# Mutating a minibinder against a GntR family regulator

The starting design is a 65-residue minibinder of three helices, with no dependable predicted position on its target, a GntR family transcriptional regulator. All structures and binding changes here come from a computer model, not from experiments.

Target sequence: MDFEPDRPRWRQVADVLRRRIADGTYTPGSRVPSVLALSAEFGIATSTSQKVHRSLRAEGLTHTQPGAGTFVSQRPPEDLTPTPADA

Starting binder: SEEEEFRMFDRALAEAEEEARRRGSAGIYRWFREFVAERYPELDPEAVELAADAVREFLERLAAQ

Each round mutates the running best, initially this design, and is compared with it. Mutated positions always belong to the binder.

## Round 1: glutamate 2 to lysine, glutamate 57 to leucine

These mutations remove acidic side chains from helices 1 and 3, neither with an identifiable target partner. Predicted binding is reduced. The variant also lacks a settled position, so contacts cannot explain the loss.

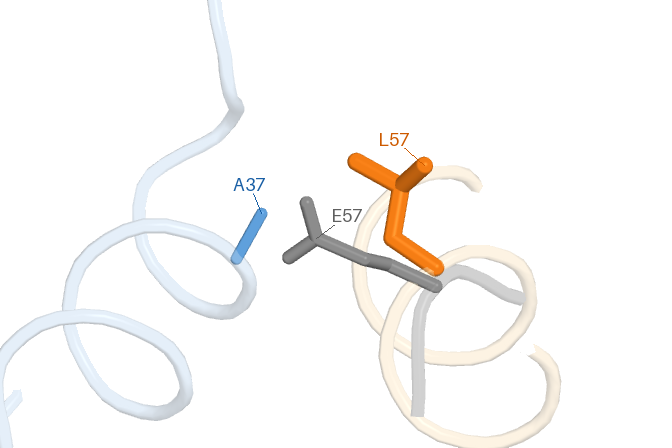
Glutamate 57 to leucine near target Ala37, with the old binder overlaid on the new pose, the old side chain gray, the new orange and target residues blue. In every panel, a dashed line is a polar contact in that particular model; the text goes by what most predictions agree on, which may be fewer bonds.

## Round 2: phenylalanine 6 to aspartate

A small acid replaces Phe6 in helix 1, which has no reliable contacts. The predicted gain is large, and this becomes the running best. The binder now takes a defined position, with Asp6 against target Ser47 and forming a salt bridge to target Lys51. A short, negative side chain probably suits this polar, positive patch.

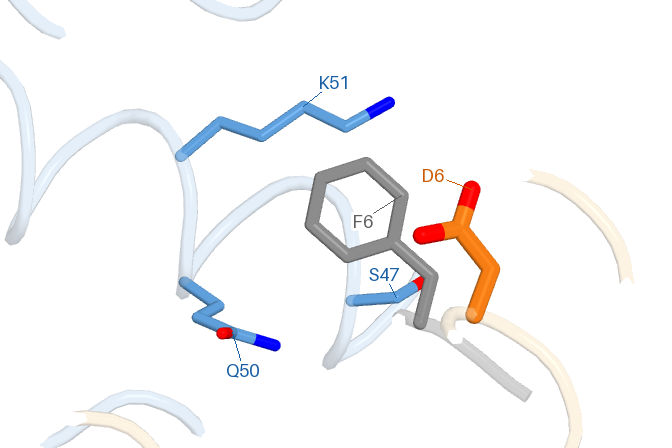
Phenylalanine 6 to aspartate, with target Ser47, Gln50 and Lys51.

## Round 3: aspartate 10 to serine

Asp10, in helix 1, hydrogen-bonds to target Thr46 and Ser47, including the latter's backbone. With serine there, the design is less likely to bind, by the model. Ser10 only grazes those residues, and binder Phe9 loses contact with target Ser47. A lone hydroxyl apparently cannot replace the carboxylate's hydrogen bonds.

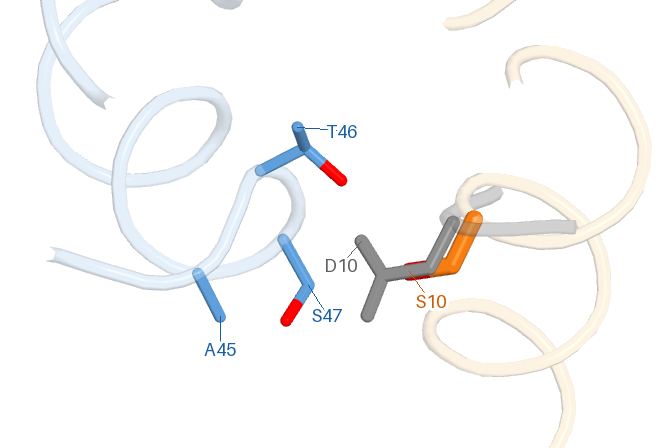
Aspartate 10 to serine, with target Ala45, Thr46 and Ser47.

## Round 4: aspartate 10 to threonine, arginine 56 to valine

Asp10 bonds to target Thr46 and Ser47. Arg56, in helix 3, rests against the similarly charged target Arg31 and hydrogen-bonds to the backbone of target Ala68. Replacing both sharply reduces predicted binding, and the model can no longer place the binder reliably. Losing Asp10's bonds is a plausible cause, though either mutation could contribute.

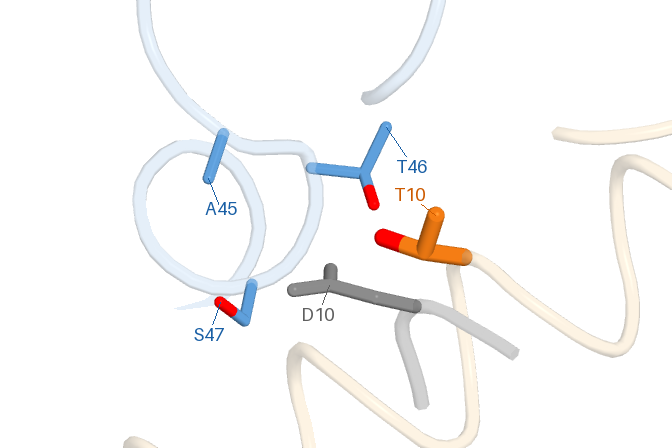
Aspartate 10 to threonine, overlaid on the earlier pose beside target Ala45, Thr46 and Ser47.

## Round 5: aspartate 6 to serine

Serine removes the charge from Asp6, which touches target Ser47 and pairs with target Lys51. The result is a predicted loss. Ser6 keeps only a faint contact with target Ser47, suggesting that the salt bridge is part of aspartate's value.

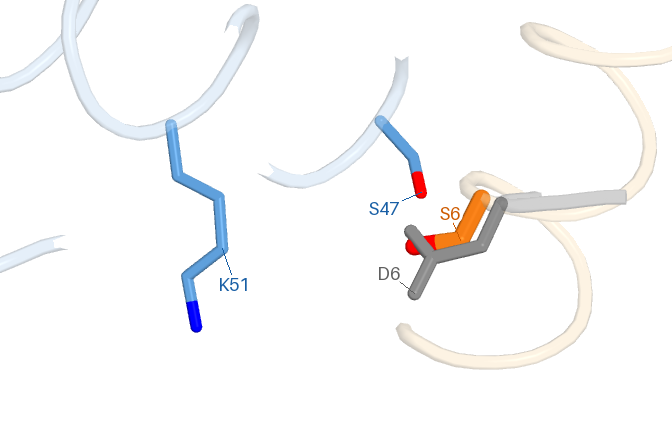
Aspartate 6 to serine, with target Ser47 and Lys51.

## Round 6: phenylalanine 9 to isoleucine

The ring of Phe9, in helix 1, lies against target Val35, Thr46, Ser47 and Gln50. With isoleucine, predicted binding is greatly reduced, and the binder's position becomes uncertain. Both residues are hydrophobic, so the ring's reach and flat shape probably matter.

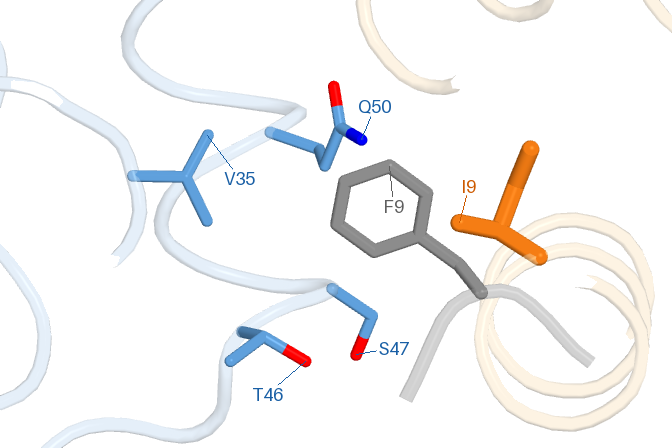
Phenylalanine 9 to isoleucine, with target Val35, Thr46, Ser47 and Gln50.

## Round 7: leucine 50 to methionine

Leu50, in helix 3, contacts target Gln50 and His53. Methionine leaves predicted binding essentially unchanged, so leucine stays. Met50 keeps those contacts and reaches target Val35, but ordering its flexible chain may offset the extra packing.

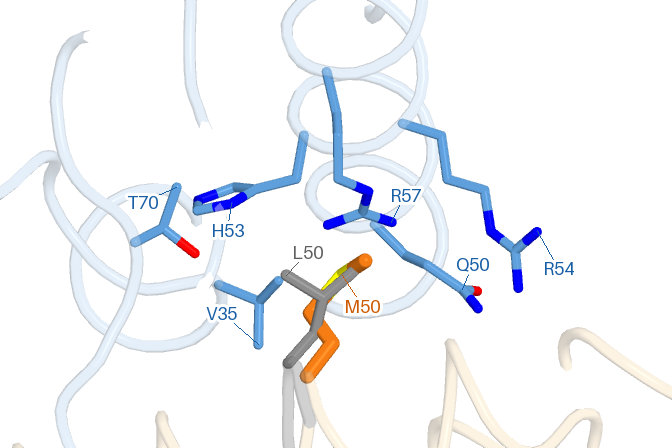
Leucine 50 to methionine, with target residues including Val35, Gln50 and His53.

## Round 8: glutamate 46 to isoleucine, alanine 47 to serine

Early in helix 3, Glu46 forms salt bridges with target Arg54 and Arg57, while Ala47 just brushes target Gln50 and Arg54. Together the mutations greatly improve predicted binding, and both are carried forward.

Ile46 lies against both arginines, and binder Ser47 hydrogen-bonds to target Gln50 and Arg54. Arginine's hydrocarbon stem can accommodate a nonpolar neighbor, so this packing and the new bonds may outweigh the lost salt bridges. Neither mutation can be credited alone.

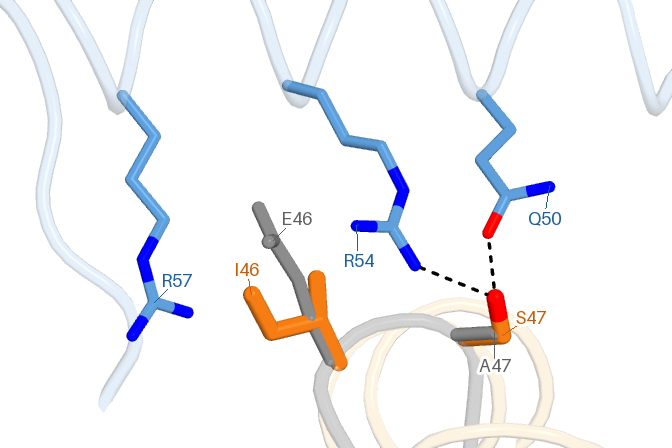
Glutamate 46 to isoleucine and alanine 47 to serine, with target Gln50, Arg54 and Arg57.

## Round 9: leucine 50 to tyrosine, aspartate 53 to glutamate

Both mutations enlarge helix 3 side chains. Leu50 touches target Gln50 and His53, while Asp53 pairs with target Arg31 and rests on target Gly69. Predicted binding is reduced.

Tyr50 keeps leucine's partners. Glu53 hydrogen-bonds to target Thr70 but gives up the salt bridge, and binder Glu57 loses its bond to the backbone of target Ser34. The longer acid may misplace its charge, although tyrosine could also be responsible.

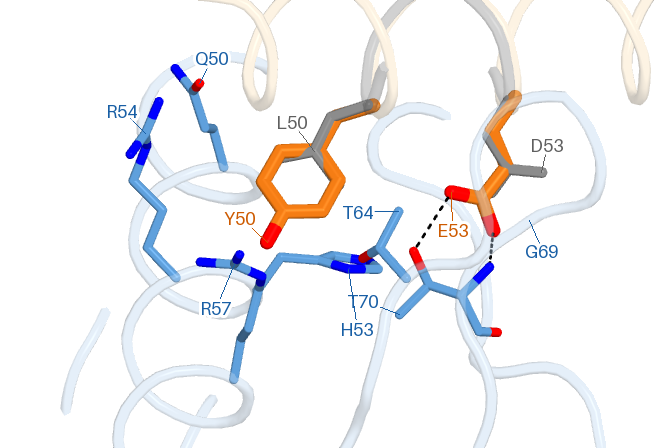
Leucine 50 to tyrosine and aspartate 53 to glutamate, with target residues including Gln50, His53, Gly69 and Thr70.

## Round 10: serine 25 to proline, tyrosine 29 to arginine

Neither Ser25, in a loop, nor Tyr29, in helix 2, consistently touches the target. Their replacement brings a large predicted loss. Pro25 makes no lasting contact, and Arg29 skims target Pro66 and Gly67. The binder shifts, taking its Phe9 off target Val35, Thr46 and Ser47. Proline's restricted backbone might reshape the loop, but its effect is not isolated.

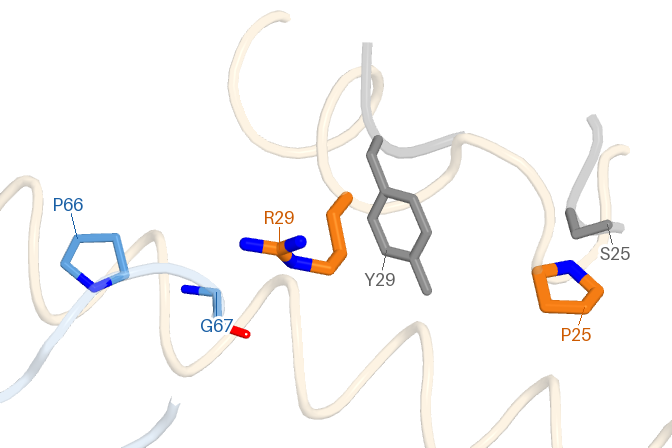
Serine 25 to proline and tyrosine 29 to arginine, with target Pro66 and Gly67 and the old binder overlaid on the new pose.

## Round 11: serine 47 to glutamine, arginine 56 to glutamine

Binder Ser47 hydrogen-bonds to target Gln50 and Arg54, and binder Arg56 leans on target Arg31. With glutamine at both positions, the model finds binding less likely. Gln47 touches target Gln50 without serine's bonds, while Gln56 bonds to the backbone of target Gly67. Any relief of charge repulsion may be too small to repay the lost bonds.

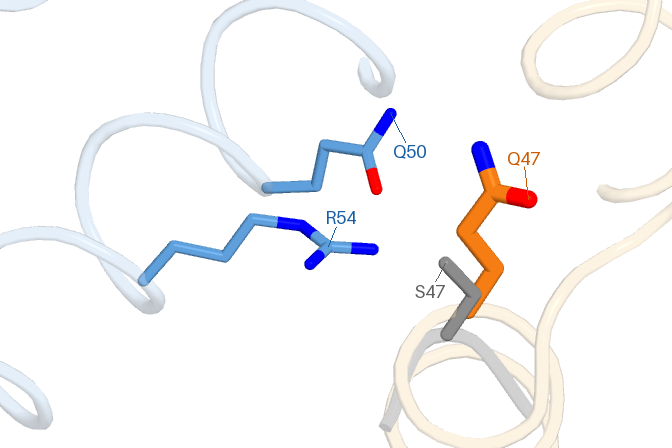
Serine 47 to glutamine, with target Gln50 and Arg54.

## Round 12: aspartate 6 to glutamate

This mutation adds one methylene group to Asp6, the partner of target Ser47 and Lys51. Predicted binding falls steeply. Glu6 retains both the packing and the salt bridge, so the contacts do not explain the result. Length may matter here as well as charge.

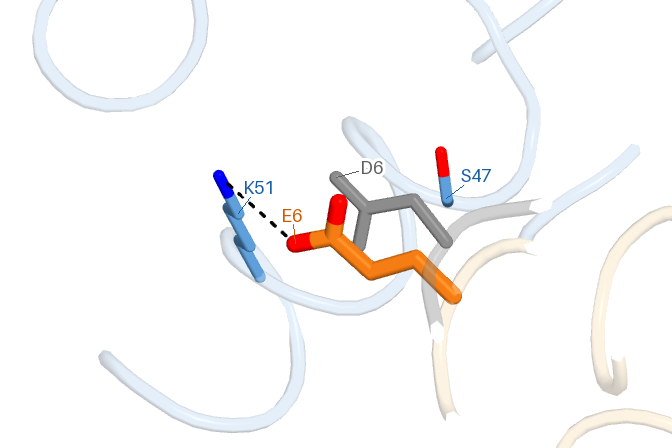
Aspartate 6 to glutamate, with target Ser47 and Lys51.

## Round 13: aspartate 44 to glutamine, aspartate 53 to tyrosine

Asp44, in the loop before helix 3, makes a salt bridge to target Arg54, as Asp53 does to target Arg31. Replacing both causes a large predicted loss.

Gln44 and Tyr53 hydrogen-bond to those respective arginines, and the tyrosine spreads across target Ser34 and Gly67 through Gly69. Binder Ile46 loses contact with target Arg54. Broader contact seems a poor substitute for charge pairing, though the two effects cannot be separated.

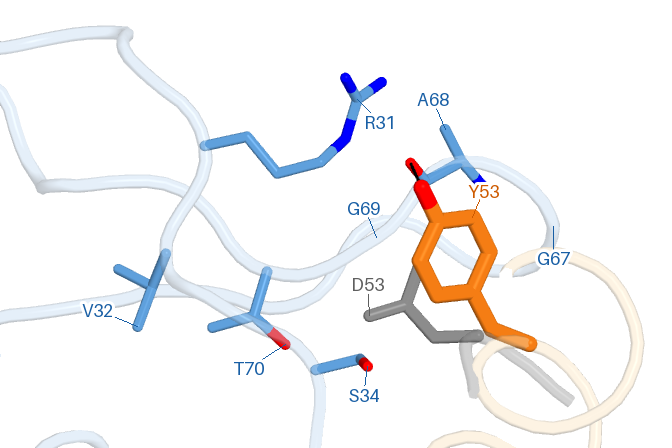
Aspartate 53 to tyrosine, with target residues including Arg31, Ser34, Gly67, Ala68 and Gly69.

## Round 14: arginine 61 to phenylalanine

Arg61, late in helix 3, only just reaches target Ala37. Predicted binding is about the same with phenylalanine, which is not kept. Phe61 finds no steady partner, suggesting that this position contributes little to the interface.

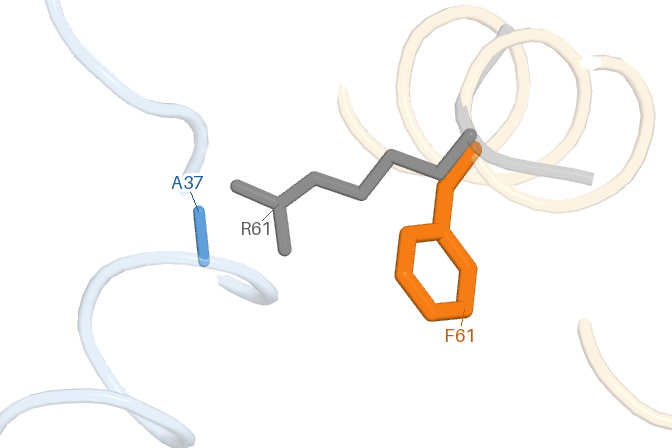
Arginine 61 to phenylalanine, with target Ala37.

## Round 15: aspartate 10 to valine, aspartate 44 to glutamate

Asp10 hydrogen-bonds to target Thr46 and Ser47, and Asp44 pairs with target Arg54. The double mutant is far less likely to bind, by the model. Val10 touches target Ser47, but its side chain cannot hydrogen-bond, and Glu44 hardly meets target Arg54. Both losses of polar contact probably contribute.

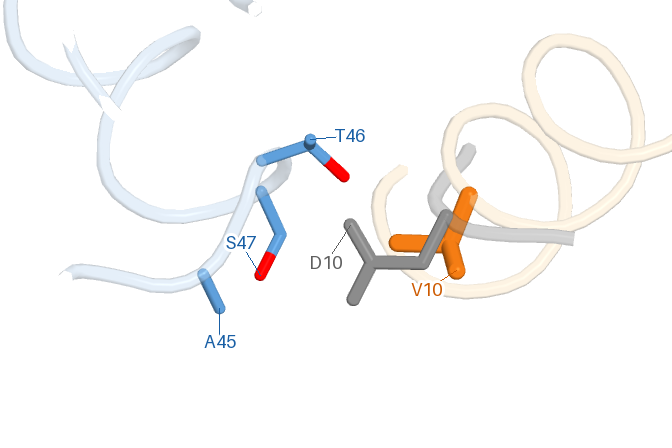
Aspartate 10 to valine, with target Ala45, Thr46 and Ser47.

## Round 16: tyrosine 29 to arginine, leucine 50 to phenylalanine

Tyr29 has no stable target partner, while Leu50 meets target Gln50 and His53. Predicted binding is improved, and both mutations enter the running best.

Phe50 keeps leucine's contacts and adds target Val35, Arg54 and Arg57. Elsewhere, binder Glu17 reaches target Leu36, and binder Glu49 reaches target Thr64. A broad nonpolar ring covering more surface is the likelier explanation, since Arg29 makes no steady contact, but an indirect contribution from arginine remains possible.

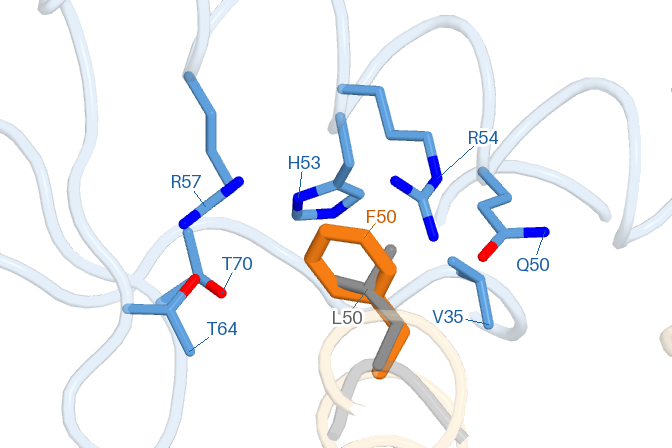
Leucine 50 to phenylalanine, with target residues including Val35, Gln50, His53, Arg54 and Arg57.

## Round 17: phenylalanine 50 to histidine, phenylalanine 58 to histidine

Phe50 spans target Val35, Gln50, His53, Arg54 and Arg57, whereas Phe58, farther along helix 3, grazes target Leu36. The histidines produce a large predicted loss. His50 hydrogen-bonds to target Gln50 and Thr64 but leaves the valine and both arginines, while His58 remains marginal. The smaller, more polar ring at position 50 is the likelier cause.

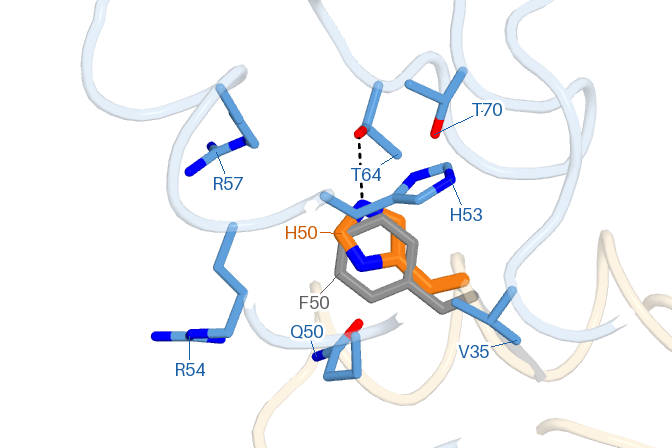
Phenylalanine 50 to histidine, with target residues including Val35, Gln50, His53 and Thr64.

## Round 18: glutamate 2 to aspartate, isoleucine 46 to proline

Glu2 forms a salt bridge with target Lys51, and Ile46 rests against target Arg54 and Arg57. With both replaced, predicted binding drops sharply, and no reliable placement remains. Proline may disturb the start of helix 3, and the shorter acid may fall short of the lysine.

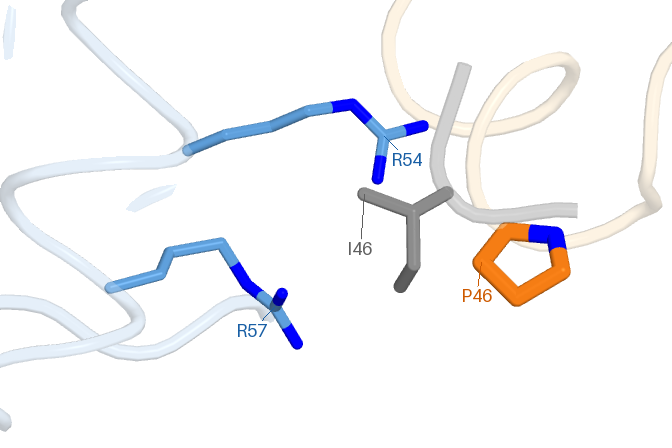
Isoleucine 46 to proline, overlaid on the earlier pose beside target Arg54 and Arg57.

## The final design

The overall best comes from round 16: SEEEEDRMFDRALAEAEEEARRRGSAGIRRWFREFVAERYPELDPISVEFAADAVREFLERLAAQ

It carries phenylalanine 6 to aspartate, tyrosine 29 to arginine, glutamate 46 to isoleucine, alanine 47 to serine and leucine 50 to phenylalanine. Predicted binding is greatly improved over the start, with a confidently modelled interface built mainly from helices 1 and 3.

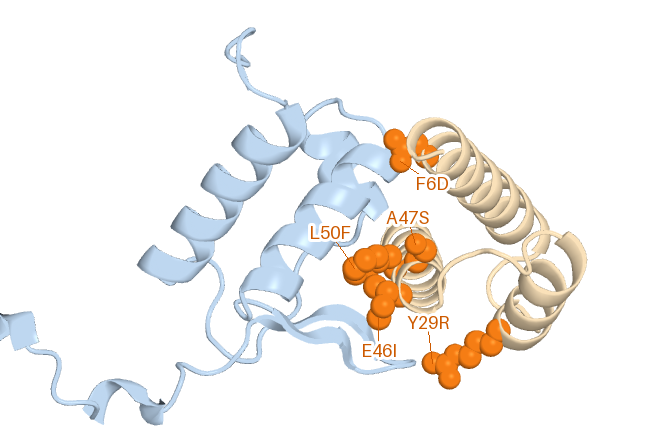
The final complex, with the target pale blue, the binder pale orange and side chains that differ from the start as orange spheres.

## What this target wants from a binder

On helix 1, the predictions favor aspartate at position 6 for target Lys51, phenylalanine at 9 for the surface around target Val35 and Thr46, and aspartate at 10 for hydrogen bonds to target Thr46 and Ser47. Single mutations support each choice.

Around helix 3, the evidence comes mostly from paired mutations and is less certain. The predictions favor nonpolar isoleucine at 46 against target Arg54 and Arg57, a small hydrogen-bonding serine at 47, and phenylalanine's broad ring at 50. Short acids at 44 and 53 flank them, pairing with target Arg54 and Arg31 respectively.

The predictions disfavor lengthening or neutralizing the interface aspartates, removing the ring at 9, and the tested combinations that put polar rings at 50 or proline at 25 or 46. Extra contacts alone do not ensure a predicted gain: each side chain's length, shape and charge appear to need to suit the patch it faces.